Designing a minibinder against orange carotenoid-binding protein

The target, cyanobacterial orange carotenoid-binding protein: MVATSNQNLISTPVEAVDTAITQFQQLTTDDQLAALWFIYLQTGKAITPAAPGAARLQLAEGLLNQVKAMSHQEQLQFMRNLVEKVNTPETRAYGVLSANTKLAFWYRLAQWMEDGTVIPMPYGYRMSEKGTQTLAKIEWLEFNQQITILRRIVVDMGVDPLA

The starting binder, a 91-residue miniprotein: DNVFYLMAYFFDVFFKYYENGGRDQVLSVILDQDEDTGDQIAIFILSSGNIVVYRGDEEVRDLDAFLRWLRRKYPRTYRLLMSLLRRYRRR

Backbone model:
């Protein structure tokens, strides 16, 4: 629904989200992964797990376990394949996940990047000027908008074998 | 992996809140689990100064009862919630 978008001369919350996603999608693959990492870092400040869950919860995801077992170089290639929509068994397994499961999947990968279980963000990685500008735009948005952007970004990744 | 399940739970109820007509911006969220029932719990701190609480898939309707239960059962989570409410209400 676009009931208010065409009459605004000032960027509305919806228009700002759409603009940010368009700019993000124009970035190179590695800039997209870097921006995604920094957005997850910023959104994590607002999310507080107050108590760890009990061990009684079952490990849920075969795909997460497969990625965890990969080498760091394989993990990086998997993440690039998601962005570039390269058709592999792993990108198809990702592609059938629900939108919110894709979000949780990326949040878990980002947590594993912090402790080195997944390939960490390279310390010296330099985003392009366009990437830096896009990230700065997203960082100015509110938490709700940032989560909405993340959802739309991660839904676009991977290969949906039913599409 | 409990962290994965809590995050998936959070995203499910976060978007459910808005799809069902929620209008306030979520400023912060506390995620927890009731150890007795296994229910996942999400506490949204809203821009209006109110909170919204989900237990499993359902919004908690009696917030006063929930807060009394939380204070008794999970006092660290309760103190964290009160601390966050003071922080956001001062700004």
């Amino acid at each position: 629904m676009v009931a208010t978008s065409n009459q605004n001369l000032i960027s509305t919350p919806v228009e700002a989200v759409d603009t940010a996603i368009t700019q993000f999608q124009q970035l190179t693959t590695d800039d997209q992964l870097a921006a995604l990492w920094f957005i997850y870092l910023q959104t994590g400040k607002a999310i507080t797990p107050a108590a760890p869950g009990a061990a009684r919860l079952q490990l849920a995801e075969g795909l997460l376990n497969q990625v965890k077992a990969m080498s760091h170089q394989e993990q990086l290639q998997f993440m690039r394949n998601l962005v570039e929509k390269v058709n592999t068994p792993e990108t198809r397994a990702y592609g059938v996940l629900s939108a919110n499961t894709k979000l949780a999947f990326w949040y878990r990968l980002a947590q594993w990047m912090e402790d080195g279980t997944v390939i960490p963000m390279p310390y010296g990685y330099r985003m392009s000027e366009k990437g830096t500008q896009t990230l700065a735009k997203i960082e100015w948005l509110e938490f709700n908008q940032q989560i909405t952007i993340l959802r739309r970004i991660v839904v676009d990744m991977g290969v949906d074998p039913l599409a | 992996d409990n962290v994965f399940y809590l995050m998936a739970y959070f995203f499910d109820v976060f978007f459910k809140y808005y799809e069902n007509g929620g209008r306030d911006q979520v400023l912060s969220v506390i995620l927890d689990q009731d150890e007795d029932t296994g229910d996942q719990i999400a506490i949204f701190i809203l821009s209006s100064g109110n909170i919204v609480v989900y237990r499993g898939d359902e919004e908690v309707r009696d917030l006063d009862a929930f807060l009394r239960w939380l204070r008794r059962k999970y006092p660290r989570t309760y103190r964290l919630l009160m601390s966050l409410l003071r922080r956001y209400r001062r700004r």

The site combines helical surfaces around target A104 and F143, a short strand from I47 to P49, and the loop that follows. The binder lays its first helix against the helices and pairs its first strand with the target's strand. Every structure and outcome here is computed rather than measured. Each variant is built from and compared with the template, the best design so far.

The N2S and F11L variant is predicted to bind about as well as the template. Binder S2 rests against target G53, which N2 only grazes. In the first helix, L11 keeps the phenylalanine's contacts with target N100, L103 and A104 but misses I147, and hydrogen bonds from binder Y18 and V26 to target N144 disappear. A smaller hydrophobic residue seems tolerable here, but neither edit is kept.

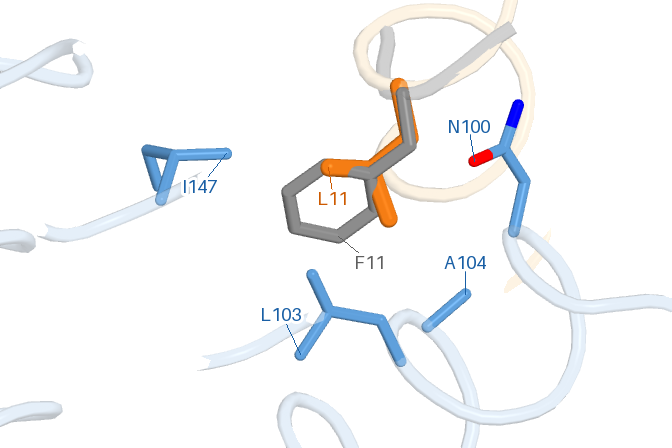
Binder F11L beside target N100, L103, A104 and I147, with the old side chain gray, the new one orange and target residues blue. Only one of the repeated predictions is pictured each time, with dashes for its possible hydrogen bonds; the description keeps to bonds found in a majority of the models.

Next, D32Y versus the template: predicted binding is about the same. On the binder's strand, D32 scarcely reaches target A50 and A51, whereas tyrosine lies against A50. An alanine offers a ring little surface, which may explain the lack of gain. The template stands.

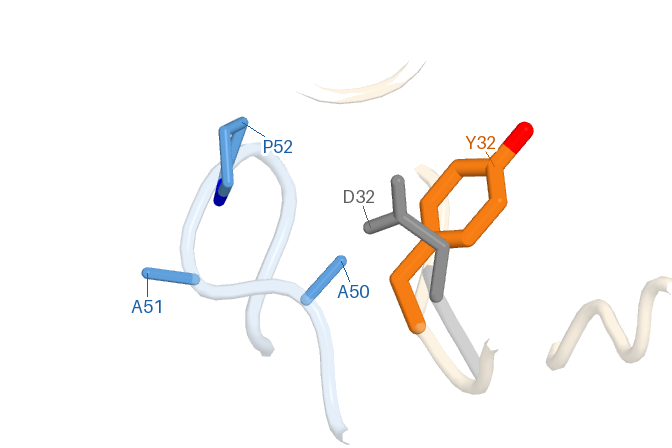
Binder D32Y with target A50, A51 and P52.

Relative to the template, Q25N with D32M makes the predicted interaction stronger. In a binder loop, Q25 simply leans on target E142 and N144, while the shorter asparagine hydrogen-bonds to both. M32 places a nonpolar chain against target A51. Either change could be responsible, and both are carried forward.

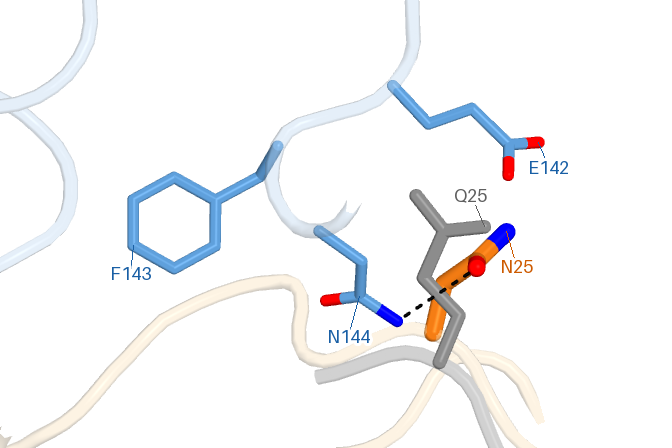
Binder Q25N with target E142, F143 and N144.

Carrying F14I and V29I, the modelled complex appears far less stable than the template, and the binder has no reliable placement. In the template, binder F14 covers target F143, N144 and I147, while V29 pairs through its backbone with target A46 and T48 and touches I47. Losing the ring or crowding the strand could each do harm. Both edits are dropped.

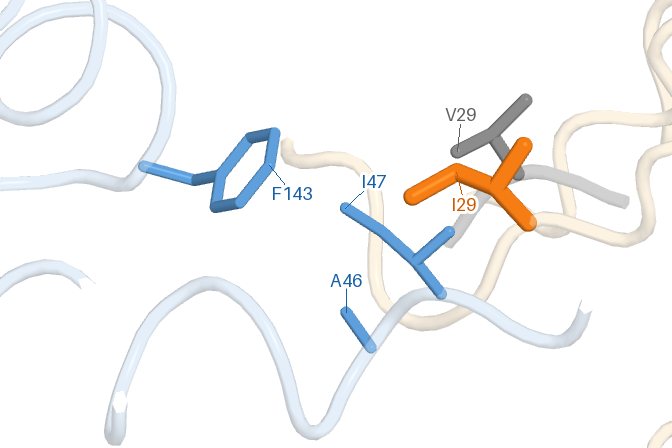
Binder V29I with target A46, I47 and F143.

The next edit is D1E, and the binder's predicted hold is looser. Glutamate preserves the salt bridge to target R108, but binder residues 1 and 3 no longer nestle against that arginine, and M32 leaves target A51. The shorter acid may keep the binder's tip better seated, so D1 stays.

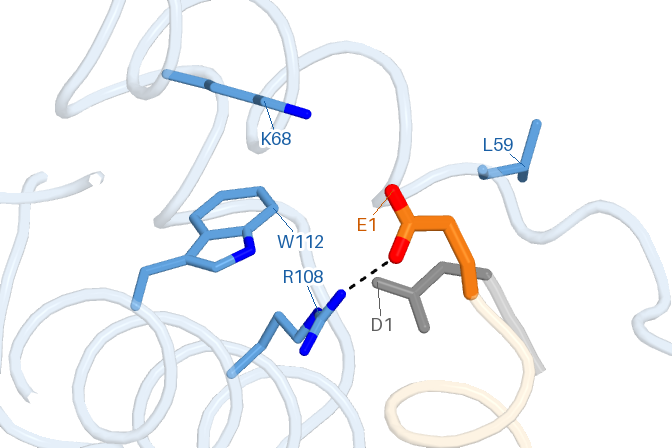
Binder D1E with target L59, K68, R108 and W112.

The V29L and Q33F variant is predicted to bind far worse. Binder L29 keeps the strand pairing and additionally reaches target F143, while binder F10 loses target I47. F33 meets target A55 and L57, where glutamine only skims the loop from A51 to A54. Leucine may disturb the packing around target I47, though the phenylalanine could also be at fault. Neither is retained.

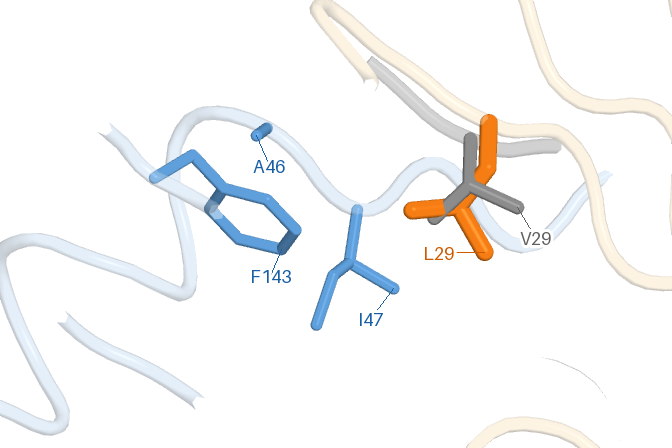
Binder V29L with target A46, I47 and F143.

V3F with F15R, versus the template, gives weaker predicted binding. Binder F3 extends beyond valine's contact with target R108 to P49, Y107 and Q111. At binder position 15, however, a ring lying on target I147 and R151 gives way to a positive charge near R151. Repulsion and lost packing plausibly outweigh any benefit from F3, and the pair is discarded.

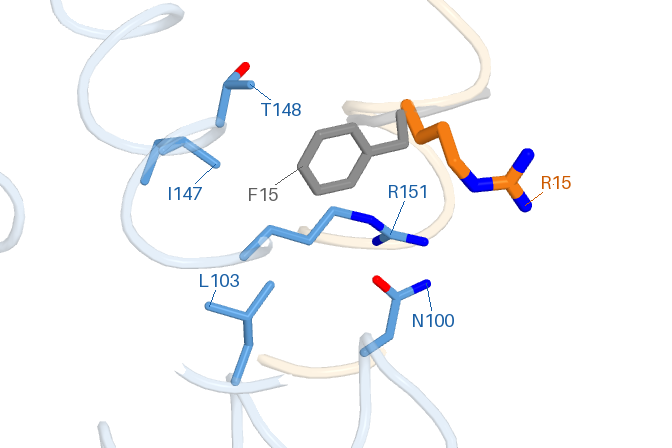
Binder F15R with target N100, L103, I147, T148 and R151.

Relative to the template, V3I makes the predicted interaction stronger. Like valine, binder I3 sits against target R108, and nearby binder N2 and Y5 gain contacts with target G53 and Q58. The extra carbon may fit the arginine's nonpolar stem better and settle the start of the helix. This variant becomes the template.

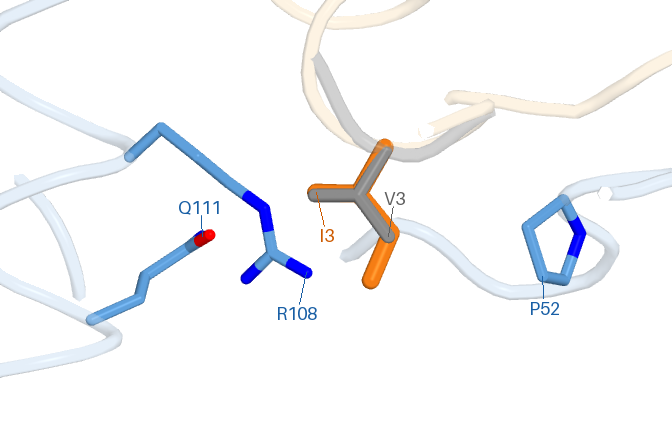
Binder V3I with target P52, R108 and Q111.

Carrying Y18L and M32Q, the modelled complex appears more stable. Both positions lose contact: binder Y18 lies on target N144 whereas L18 only brushes N144 and T148, and Q32 largely gives up methionine's contact with target A51. Meanwhile, binder N25 trades its hydrogen bond to the target N144 side chain for bonds to the backbone of F143 and N144. Perhaps the smaller residue 18 lets this loop reseat, although the edited residues' own contacts do not explain the gain. Both edits are kept.

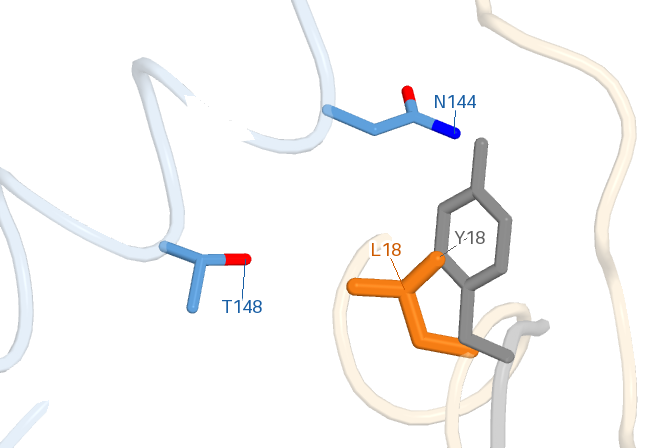
Binder Y18L with target N144 and T148.

The edits are now F11L and F14R, and the predicted hold is far looser, with no dependable docked arrangement. Binder F11 normally spans target N100, L103, A104, Y107 and I147, next to F14 on target F143 and I147. Since L11 is tolerated in the first variant, suspicion falls on the charge that R14 brings to this hydrophobic patch, or on losing both rings together. The template is unchanged.

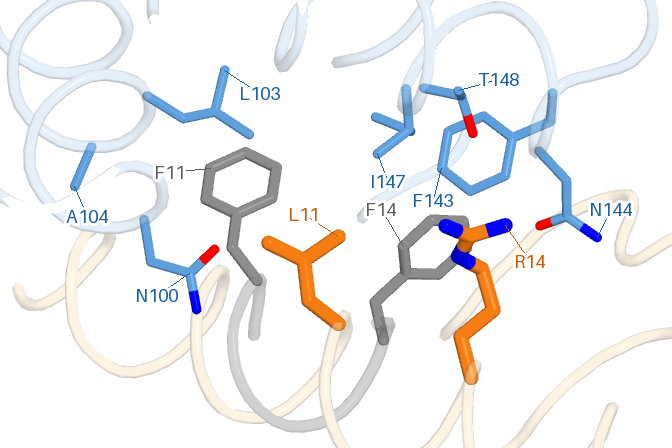
Binder F11L and F14R with target N100, L103, A104, F143, N144, I147 and T148.

The L31K and Q33H variant is predicted to bind far worse. Binder L31 touches target I47 and pairs with the backbone of T48 and A50; lysine keeps only the A50 bond, and binder V29 also loses target I47. H33 still meets target G53 and A54 but lacks glutamine's hydrogen bond to the A54 backbone. The strand's grip seems to loosen, and both edits are dropped.

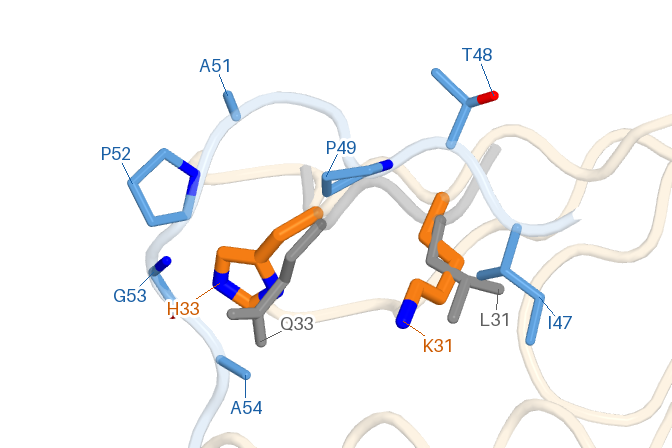
Binder Q33H and L31K with target I47, T48, P49 and the loop from A51 to A54.

F11E with V29M, versus the template, gives far weaker predicted binding, and the binder's position becomes uncertain. Binder E11 would put a charge where phenylalanine covers target L103, A104 and I147, and M29 would put a longer chain in valine's place beside target I47. Either could upset the interface, and neither is kept.

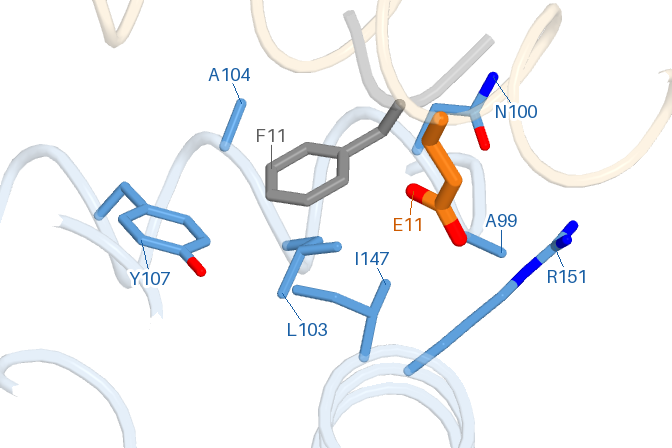
Binder F11E with target N100, L103, A104, Y107, I147 and R151.

Relative to the template, V29N with L80N makes the predicted interaction much weaker. Binder N29 bonds to the backbone of target A46 but loses valine's strand pairing and contact with I47. In the binder's third helix, N80 gives up leucine's contact with target T48. Polar amides seem poor substitutes for this nonpolar cover over the target's strand, so the template stands.

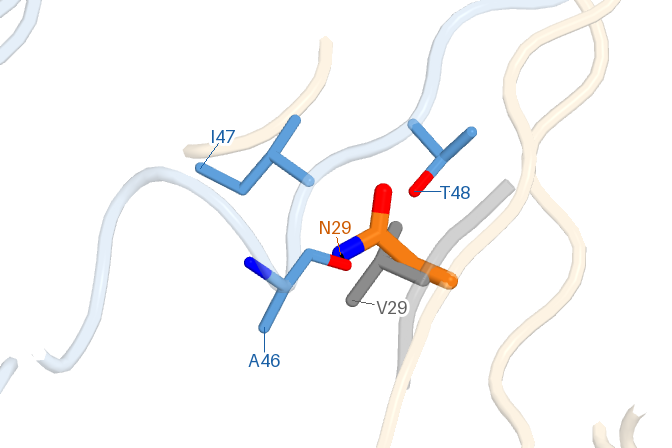
Binder V29N with target A46, I47 and T48.

Carrying V26I and Q32M, the modelled complex appears more stable. Binder I26 keeps valine's contact with target F143 and its backbone hydrogen bond to N144, possibly covering the ring more fully. M32 regains target A51, which glutamine hardly reaches. The credit cannot be divided, and both are carried forward.

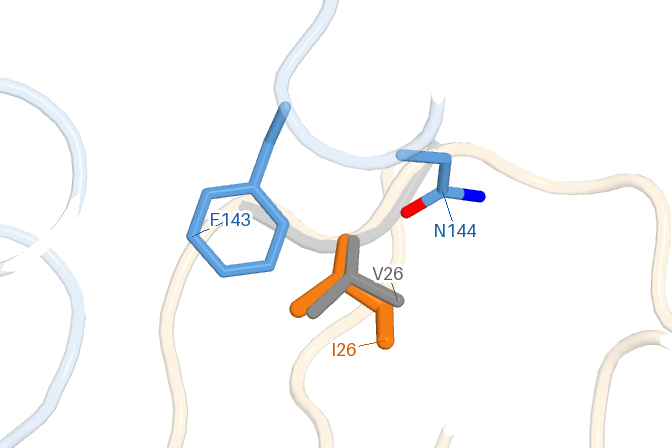
Binder V26I with target F143 and N144.

The edits are I26D and I30Y, and the predicted hold is far looser. Binder D26 loses isoleucine's contacts with target F143 and N144. Y30 lies against target T48 and A50, which I30 only grazes, but the binder shifts, and its F4, F10 and F15 lose target R108, F143 and L103, respectively. A charge probably suits target F143 poorly, though the tyrosine may contribute. Neither edit is kept.

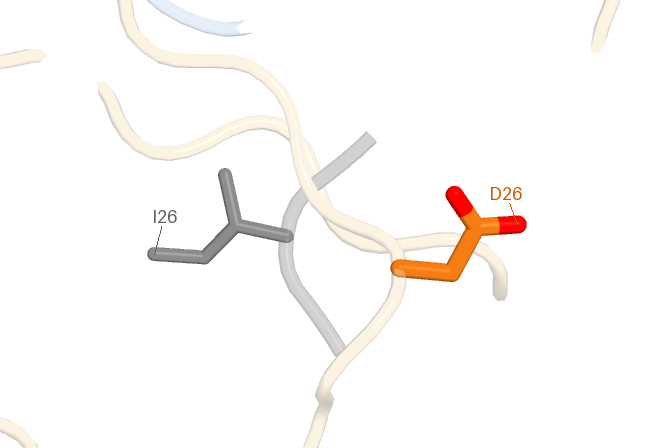
Binder I26D, with the old binder laid onto the new pose and no target residue close enough to draw.

The best design carries V3I, Y18L, Q25N, V26I and D32M. It is predicted to bind far better than the starting binder, with a confidently modelled interface.

Its sequence: DNIFYLMAYFFDVFFKYLENGGRDNILSVILMQDEDTGDQIAIFILSSGNIVVYRGDEEVRDLDAFLRWLRRKYPRTYRLLMSLLRRYRRR

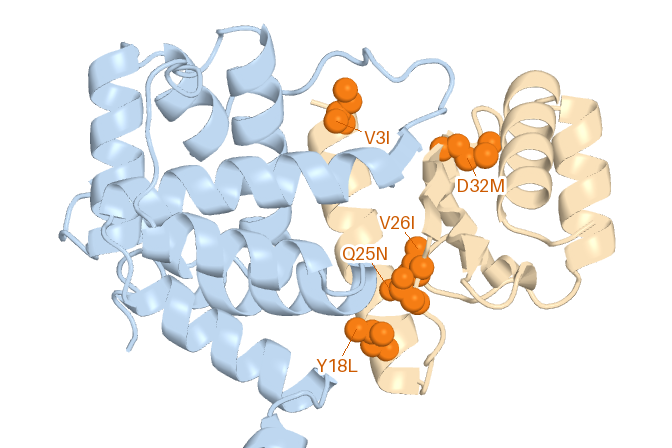
The final complex, with the target pale blue, the binder pale orange and side chains that differ from the start as orange spheres.

For this target, the predictions favor a hydrophobic helix face, with binder F4, M7, F10, F11, F14 and F15 covering the surface around target I47, A104, F143 and I147. They also favor a paired strand with binder V29 and L31 against target I47, and L80 over target T48. Every variant replacing V29, whether with a larger or a polar residue, is predicted to bind far worse, although each carries a second edit.

At the edges, the predictions favor binder D1 and I3 at target R108, N25 bonding to the backbone of target F143 and N144, and a branched nonpolar residue 26 against target F143. Binder position 18 accepts leucine, and position 32 tolerates varied side chains. They argue against charges at binder positions 11, 14, 15, 26 and 31, again on evidence from paired edits, and against assuming that a bulkier side chain with more contacts makes a better design.